The starting design is a 63-residue minibinder with four helices and one strand, set against a bacterial alpha/beta fold hydrolase.

Target sequence: MAAAAAGPAMAADGDRRAFLIKNFALENGKVLPEAKVMYATYGTLNSARDNVVLLPSHYMADAHGYEWLIGPGKALDPKKYFMVATELFGNGKSSSPSNTPAPFDGPRFPVTSIRDNVAAVHRLLGDALGVRHLRAIVGFSMGGEQAFQWAVTYPDFMDRIVVTS

Starting binder sequence: MSIFKEFGKFANSIIPLTKELREYMKKLPKNPSQEQLDKLFDLMDKHGKNEKSPSPSILDKID

A model of the two together, with the target as the first chain:
Amino acid sequence: MAAAAAGPAMAADGDRRAFLIKNFALENGKVLPEAKVMYATYGTLNSARDNVVLLPSHYMADAHGYEWLIGPGKALDPKKYFMVATELFGNGKSSSPSNTPAPFDGPRFPVTSIRDNVAAVHRLLGDALGVRHLRAIVGFSMGGEQAFQWAVTYPDFMDRIVVTS
Amino acid sequence: MSIFKEFGKFANSIIPLTKELREYMKKLPKNPSQEQLDKLFDLMDKHGKNEKSPSPSILDKID
């Protein structure tokens, strides 16, 4: 599972991919028939599965916002870490008013919470990538809100949260 | 909602999820009271390390 999810031979670091969740229940009671979470990965999941860094994109709107920190010899080194950068609902590429079919199209798109986004990414990590634990979650500015929500929602799922500006 | 208004004081911080912090987090309801959030942030401040520089050098300390 993890090997197939972590890196088809065709995927390159930074390629944006979609993870689809059928019948995704939002905390407000509405159900998205198909929730889409956009993400990108950098590096390779190690055999111990303990080198994962989650990079939730809230402030910058897409998964590439961390790329200035990613690279050999940089803080987020794909030779050390398997990084997963994710995109929030409502950003125009993940499930959003502009790309969601009826009955939740446009202004009918339901309000999604930070908790909804955390739940969706938790599904992505487990189901698509075989990831059961995070070395760290890194939040920039408003992304810090997601990191705190992750910790409160899944307090055993990560070793640390890192907030940077 | 309240949990997020205080996150700015942790700018440039690394917060290890210690046993004490995890055990407190597990006790929190979905919508914690302000008193519960205040204690959460006190525990995070107790266990956290704040960097004085705004640079991303704190990321070097993920390990």
């Amino acid at each position: 599972m993890a090997a197939a999810a972590a890196g088809p031979a065709m995927a390159a670091d930074g390629d944006r991919r979609a993870f689809l969740i059928k019948n995704f229940a939002l905390e407000n009671g509405k159900v998205l028939p198909e929730a889409k979470v956009m993400y990108a990965t950098y590096g390779t999941l190690n055999s111990a599965r303990d080198n994962v860094v989650l990079l939730p994109s809230h402030y910058m709107a897409d998964a590439h916002g961390y790329e200035w920190l990613i690279g050999p010899g940089k803080a987020l080194d794909p030779k050390k870490y398997f990084m997963v950068a994710t995109e929030l609902f409502g950003n125009g590429k993940s499930s959003s008013p502009s790309n969601t079919p009826a009955p939740f199209d446009g202004p009918r798109f339901p309000v999604t919470s930070i908790r909804d986004n955390v739940a969706a990414v938790h599904r992505l990590l487990g189901d698509a990538l075989g990831v059961r634990h995070l070395r760290a979650i890194v939040g920039f500015s408003m992304g810090g809100e997601q990191a705190f929500q992750w910790a409160v929602t899944y307090p055993d799922f990560m070793d640390r949260i890192v907030v940077t500006s | 909602m309240s949990i997020f208004k205080e996150f700015g004081k942790f700018a440039n911080s690394i917060i290890p999820l210690t046993k004490e912090l995890r055990e407190y987090m597990k006790k929190l309801p979905k919508n914690p009271s302000q008193e519960q959030l205040d204690k959460l942030f006190d525990l995070m401040d107790k266990h956290g390390k704040n960097e004085k520089s705004p640079s991303p050098s704190i990321l070097d300390k993920i390990d």

All structures and outcomes described here are model predictions, and none is an experimental measurement.

The binder's strand pairs with target Ile161 and Val163 through backbone hydrogen bonds. Its first helix lays Phe4, Phe7 and Phe10 along the target helix bearing Glu145 and Phe148, while its second brings Arg22 and Lys26 to the target loop around Pro155. Near the binder's C-terminus, Leu59 rests against target Leu69, Ala75 and Val138, and Asp63 forms salt bridges with target Lys80 and Arg135.

## Trial 1

Given I15F+Q36D+P56I, the variant is expected to roughly equal the starting design in binding the target. Binder Phe15 keeps the backbone bond to target Ile161 and adds side-chain contact with Ile161 and Phe148. Ile56 meets target Leu69 as proline does, and position 36 stays off the interface. The added contact brings no net gain, so the starting design is retained.

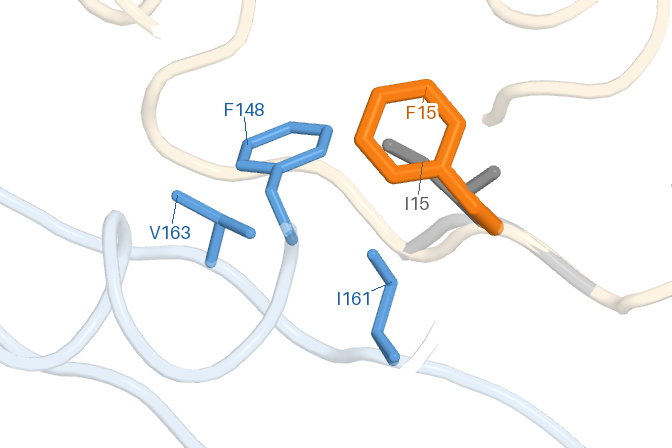
I15F beside target Phe148, Ile161 and Val163, with the old side chain gray, the new one orange and target residues blue. Dashes in these pictures mark polar contacts in a single prediction; the text goes by what most predictions agree on, which may be fewer bonds.

## Trial 2

With F7K+M25V+I62D, predicted affinity falls. Binder Phe7 covers target Gly144, Glu145 and Phe148, whereas lysine only grazes Met142. Asp62 gives up isoleucine's contact with target Tyr81 and the backbone bond to Arg160, while Val25 trades target Ala151 for Val152. Placing charges at two nonpolar contacts is the likely cost.

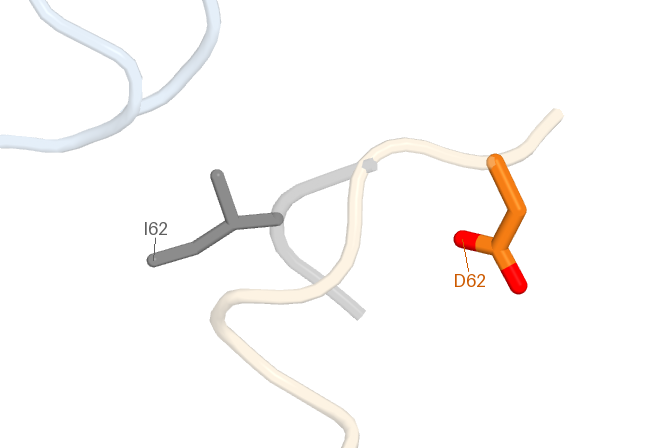
I62D, with the old binder laid onto the new pose and no target residue close enough to draw.

## Trial 3

Binding under F4M+I14T+L59Q is predicted to be impaired. Binder Met4 loses phenylalanine's contact with target Glu145, and the smaller Thr14 only brushes the target strand. Gln59 leaves target Leu69 and Val138 for Lys80 and Tyr81, plausibly because a polar amide suits that hydrophobic patch poorly.

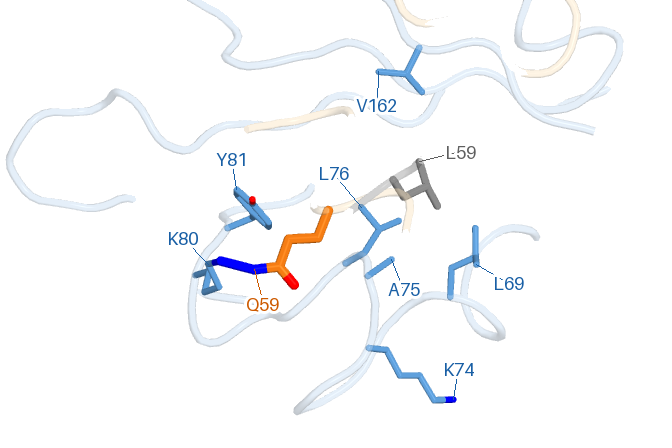
L59Q among target Leu69, Ala75, Lys80 and Tyr81.

## Trial 4

The computed outcome of F4Y+F7L+D60N is a more stable complex. Binder Tyr4 keeps the contact with target Glu145, reaches Ile114 and Gln149, and hydrogen-bonds to Gln149. Leu7 covers the same three target residues as phenylalanine, and Asn60, like aspartate, only skims target Ala75. Binder Ile3 also gains contact with Gln149.

Tyrosine's added hydroxyl is an attractive explanation, although it is not tested alone. All three substitutions carry forward into the best design so far.

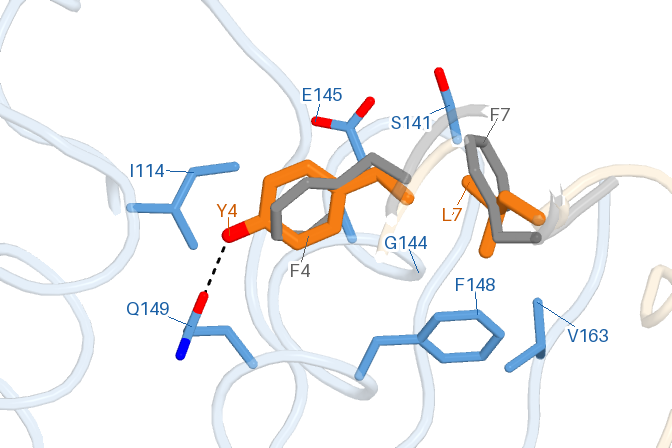
F7L and F4Y beside target Ile114, Gly144, Glu145, Phe148 and Gln149.

## Trial 5

Given I3R+P16L+L17Q, the variant is expected to fall far short of the best design so far. Binder Arg3 abandons isoleucine's contacts with target Gln149 and Val152. Gln17 gains a hydrogen bond to the backbone of target Pro155 but loses Ala151 and Arg160, while Leu16 settles against Arg160. The new bond apparently cannot repay the nonpolar contact lost at positions 3 and 17.

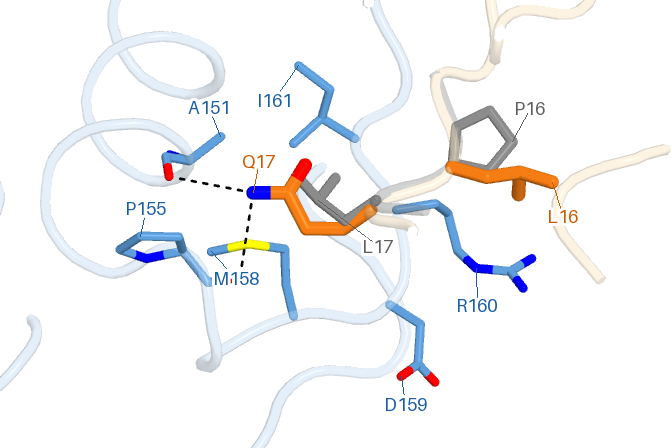
L17Q and P16L near target Ala151, Pro155, Met158, Asp159 and Arg160.

## Trial 6

With I3M+F10M+R22E, predicted affinity falls steeply. The variant cannot be placed reliably, so its contacts are unknown. The binder's original Ile3 and Phe10 lie against the target helix, and Arg22 bonds to the backbone of target Pro155, Asp156 and Met158 while forming a salt bridge with Asp156. Glutamate cannot donate those bonds and would probably repel Asp156.

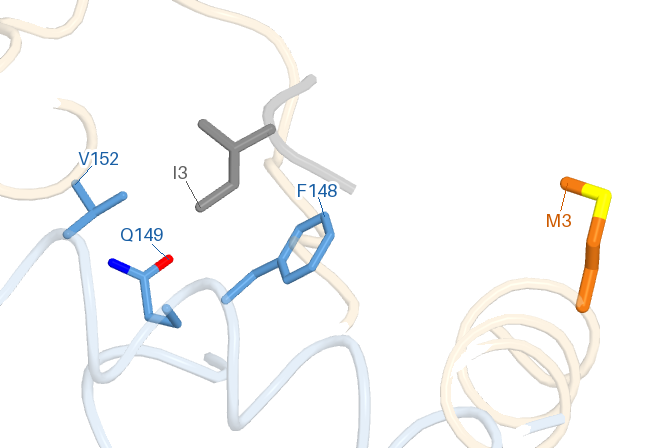
I3M, with the variant laid onto the earlier pose beside target Phe148, Gln149 and Val152.

## Trial 7

Binding under F10L+K30P+N31D is predicted to be severely impaired. Binder Leu10 still touches target Phe148, though without an aromatic ring, and position 31 has no lasting contact before or after. Pro30 loses both lysine's contact with target Arg115 and the backbone bond to it. Proline's rigidity may reshape this binder loop.

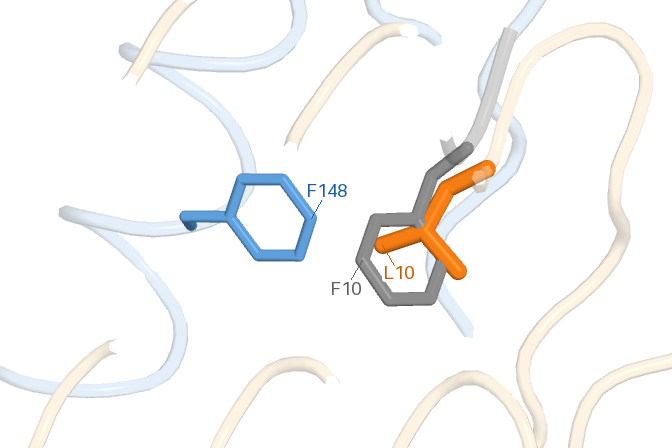
F10L beside target Phe148.

## Trial 8

The computed outcome of Y4F+I14L+H47Y is a far less stable complex. Binder Phe4 leaves target Ile114, Glu145 and Gln149 and appears instead beside Arg135, Ala136, Arg160 and Val162. Leu14 keeps target Val162 but loses Arg160, and position 47 remains uninvolved. The hydroxyl may help locate the first helix, though the starting design holds that helix in place without it.

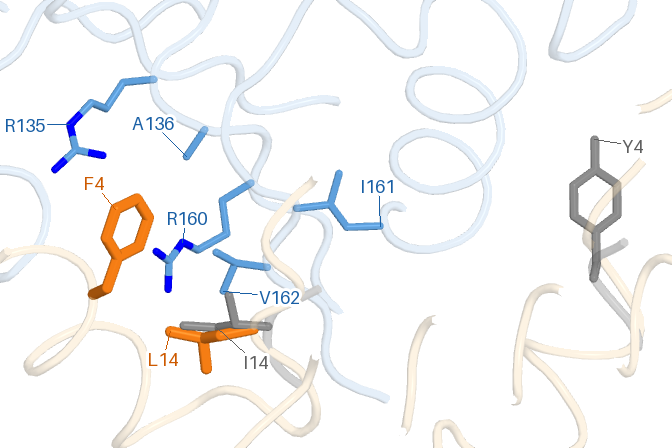
Y4F and I14L near target Arg135, Ala136, Arg160 and Val162, with the old binder laid onto the new pose.

## Trial 9

Given M1R+L28A+N60Q, the variant is expected to bind much more weakly than the best design so far. Binder Ala28 loses leucine's contact with target Val152, Gln60 drifts from Ala75, and the previously uninvolved position 1 now grazes Arg135. The binding arrangement changes, with Tyr4 moving from target Ile114 and Glu145 to Arg135. Shortening Leu28 may remove an anchor, but these small local changes do not clearly explain the movement.

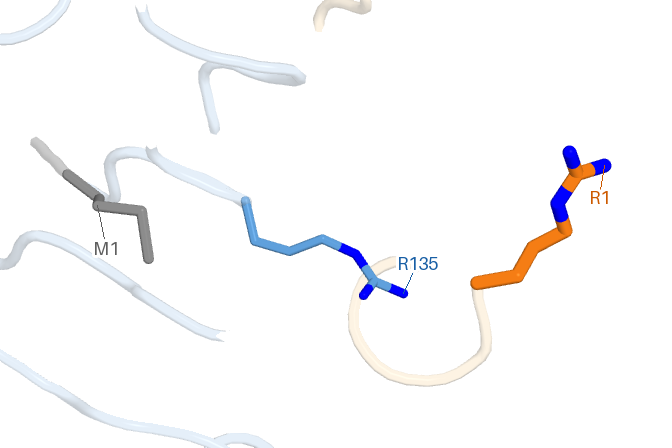
M1R near target Arg135, with the old binder laid onto the new pose.

## Trial 10

With S53D+N60D+I62L, predicted affinity falls. Binder Leu62 still meets target Tyr81, but its backbone bond switches from Arg160 to Arg135. Asp60 loses a faint contact with target Ala75, and position 53 stays clear of the target. Leucine's different branching or the added negative charge could matter; the contacts do not settle which.

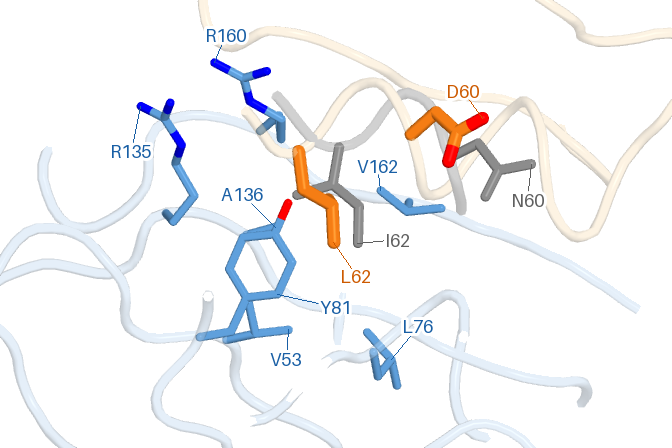
I62L and N60D near target Tyr81, Arg135, Ala136 and Arg160.

## Trial 11

Binding under I14L+L17M+D45E is predicted to be improved. Binder Met17 retains target Ala151, Met158 and the backbone bond to Asp159, and exchanges Arg160 for contact with Pro155 and Asp159. Its long, flexible side chain may fit this loop better than leucine. Leu14 keeps target Arg160 and Val162, and position 45 remains away from the interface.

Binder Ile62 also gains target Ala136, and Asp63 adds a backbone bond to Arg135. All three substitutions carry forward. The presence of I14L here suggests it is not solely responsible for the loss in trial 8.

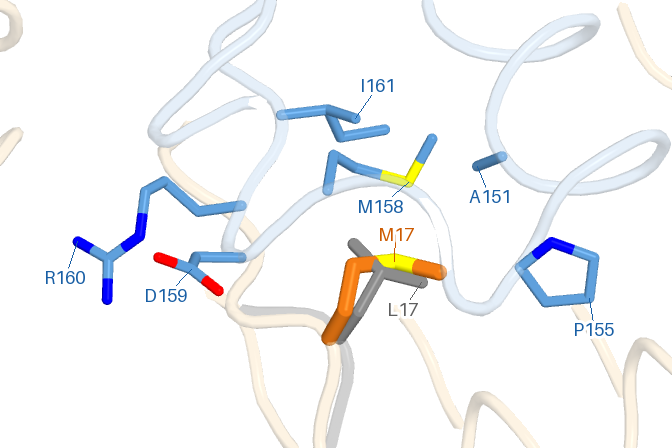
L17M beside target Ala151, Pro155, Met158 and Asp159.

## Trial 12

The computed outcome of I3Y+L40R+L59I is a less stable complex. Binder Ile59 keeps all of leucine's partners and adds target Phe140, while Arg40 exchanges a glancing contact with Val152 for Phe148. Tyr3 leaves target Val152 and hydrogen-bonds to Gln149, as Tyr4 loses that bond along with Ile114 and Phe148. The neighboring tyrosines may compete for one site.

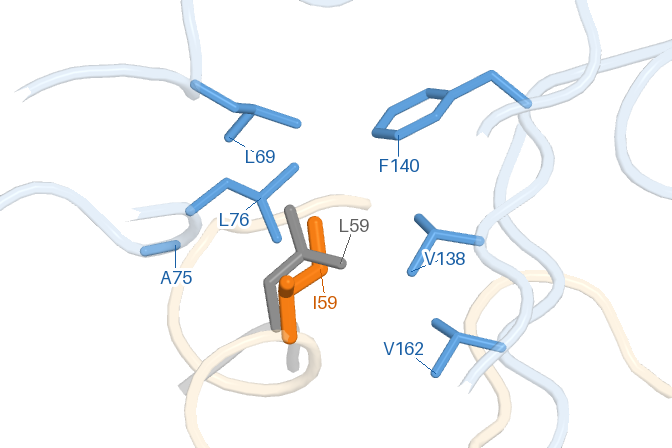
L59I among target Leu69, Ala75, Leu76, Val138 and Phe140.

## Trial 13

Given Y4F+S13D+I15F, the variant is expected to fall far below the best design so far in binding. No dependable bound arrangement emerges. Binder Phe4 lacks the hydroxyl that bonds to target Gln149, and the other substitutions alter residues paired with target Val163 and Ile161. Since I15F appears tolerated in trial 1, suspicion falls more on the lost hydroxyl or the new charge in the strand.

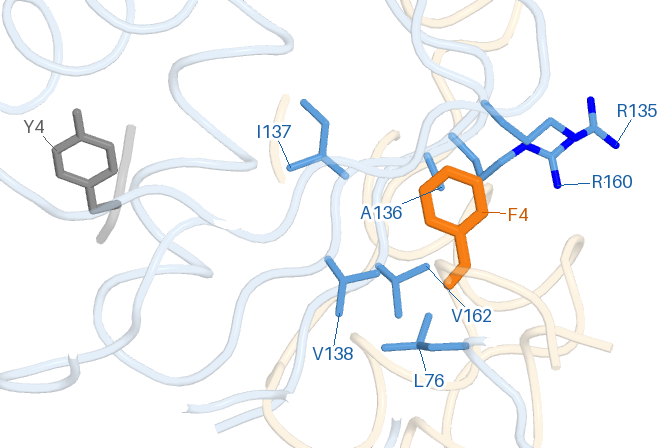
Y4F, with the variant laid onto the earlier pose, near target Arg135, Ala136, Val138 and Arg160.

## Trial 14

With M17L+L21I+E45D, predicted affinity drops sharply, and the binder's placement is too uncertain to assign contacts. Binder Met17, which lies against the target's Pro155 loop, reverts to leucine; positions 21 and 45 have no lasting target contact beforehand. Because Leu17 and Asp45 both serve in earlier best designs, L21I is suspect, perhaps because beta-branching disturbs the binder's second helix.

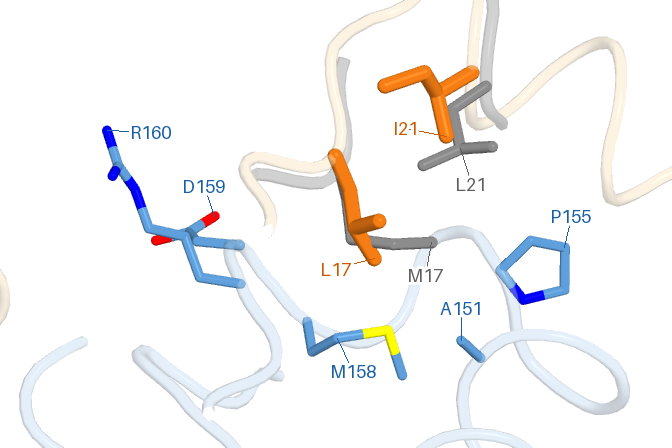
M17L and L21I near target Ala151, Pro155, Met158 and Asp159.

## Trial 15

Binding under R22I+I58Y+I62D is predicted to be greatly impaired. Binder Ile22 still touches target Pro155 and Asp156 but cannot supply arginine's hydrogen bonds or salt bridge. Tyr58 loses target Val162, and Asp62 loses Tyr81, Ala136 and Arg160. The binder repositions, probably because several anchors disappear together.

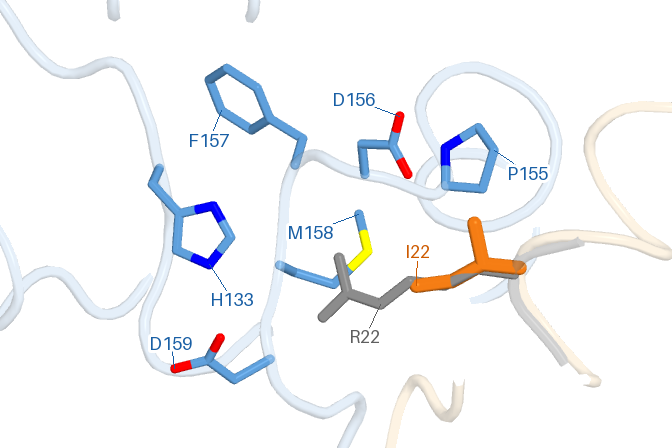
R22I beside target Pro155, Asp156, Met158 and Asp159.

## Trial 16

The computed outcome of L7R+K30Y+I62V is a much less stable complex. Binder Arg7 gains a salt bridge with target Glu145 but loses Gly144 and Val163. Tyr30 keeps target Arg115 and replaces a salt bridge to Glu27 with a hydrogen bond. The shorter Val62 no longer reaches target Tyr81 or Ala136. Lost nonpolar contact seems to outweigh the new charge pair.

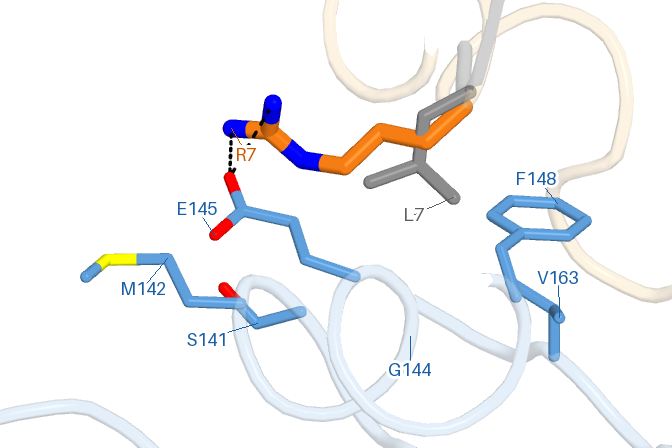
L7R beside target Gly144, Glu145, Phe148 and Val163.

## What the predictions favor

The best design overall comes from trial 11 and carries F4Y+F7L+I14L+L17M+D45E+D60N. It is predicted to bind far better than the starting design, with a confidently modelled interface.

Final binder sequence: MSIYKELGKFANSLIPMTKELREYMKKLPKNPSQEQLDKLFDLMEKHGKNEKSPSPSILNKID

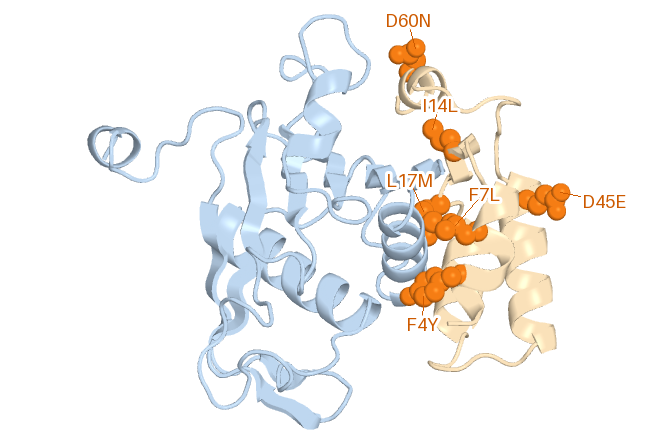
The final complex, with the target pale blue, the binder pale orange and side chains that differ from the start as orange spheres.

Because substitutions are tested in groups, preferences at single positions are inferences. The predictions favor a binder strand, residues 12 to 15, paired with target Ile161 and Val163, with leucine or isoleucine at position 14. Along the target helix they favor hydrophobic Ile3, Leu7 and Phe10 around Phe148, with Tyr4 hydrogen-bonding to Gln149.

At the target's Pro155 loop, the favored binder residues are a flexible, nonpolar Met17 and a positively charged Arg22 that engages both the backbone and Asp156. Binder Leu28 covers target Val152, and Lys30 pairs with target Glu27. At the other end, hydrophobic Ile58, Leu59 and Ile62 cover the target surface around Leu69, Tyr81 and Val162, while acidic Asp63 meets target Lys80 and Arg135.

The predictions disfavor charged or polar replacements at binder positions 3, 7, 17, 59 and 62, even where they add a hydrogen bond or salt bridge. They also argue against replacing Arg22, removing the Tyr4 hydroxyl or shortening the nonpolar anchors.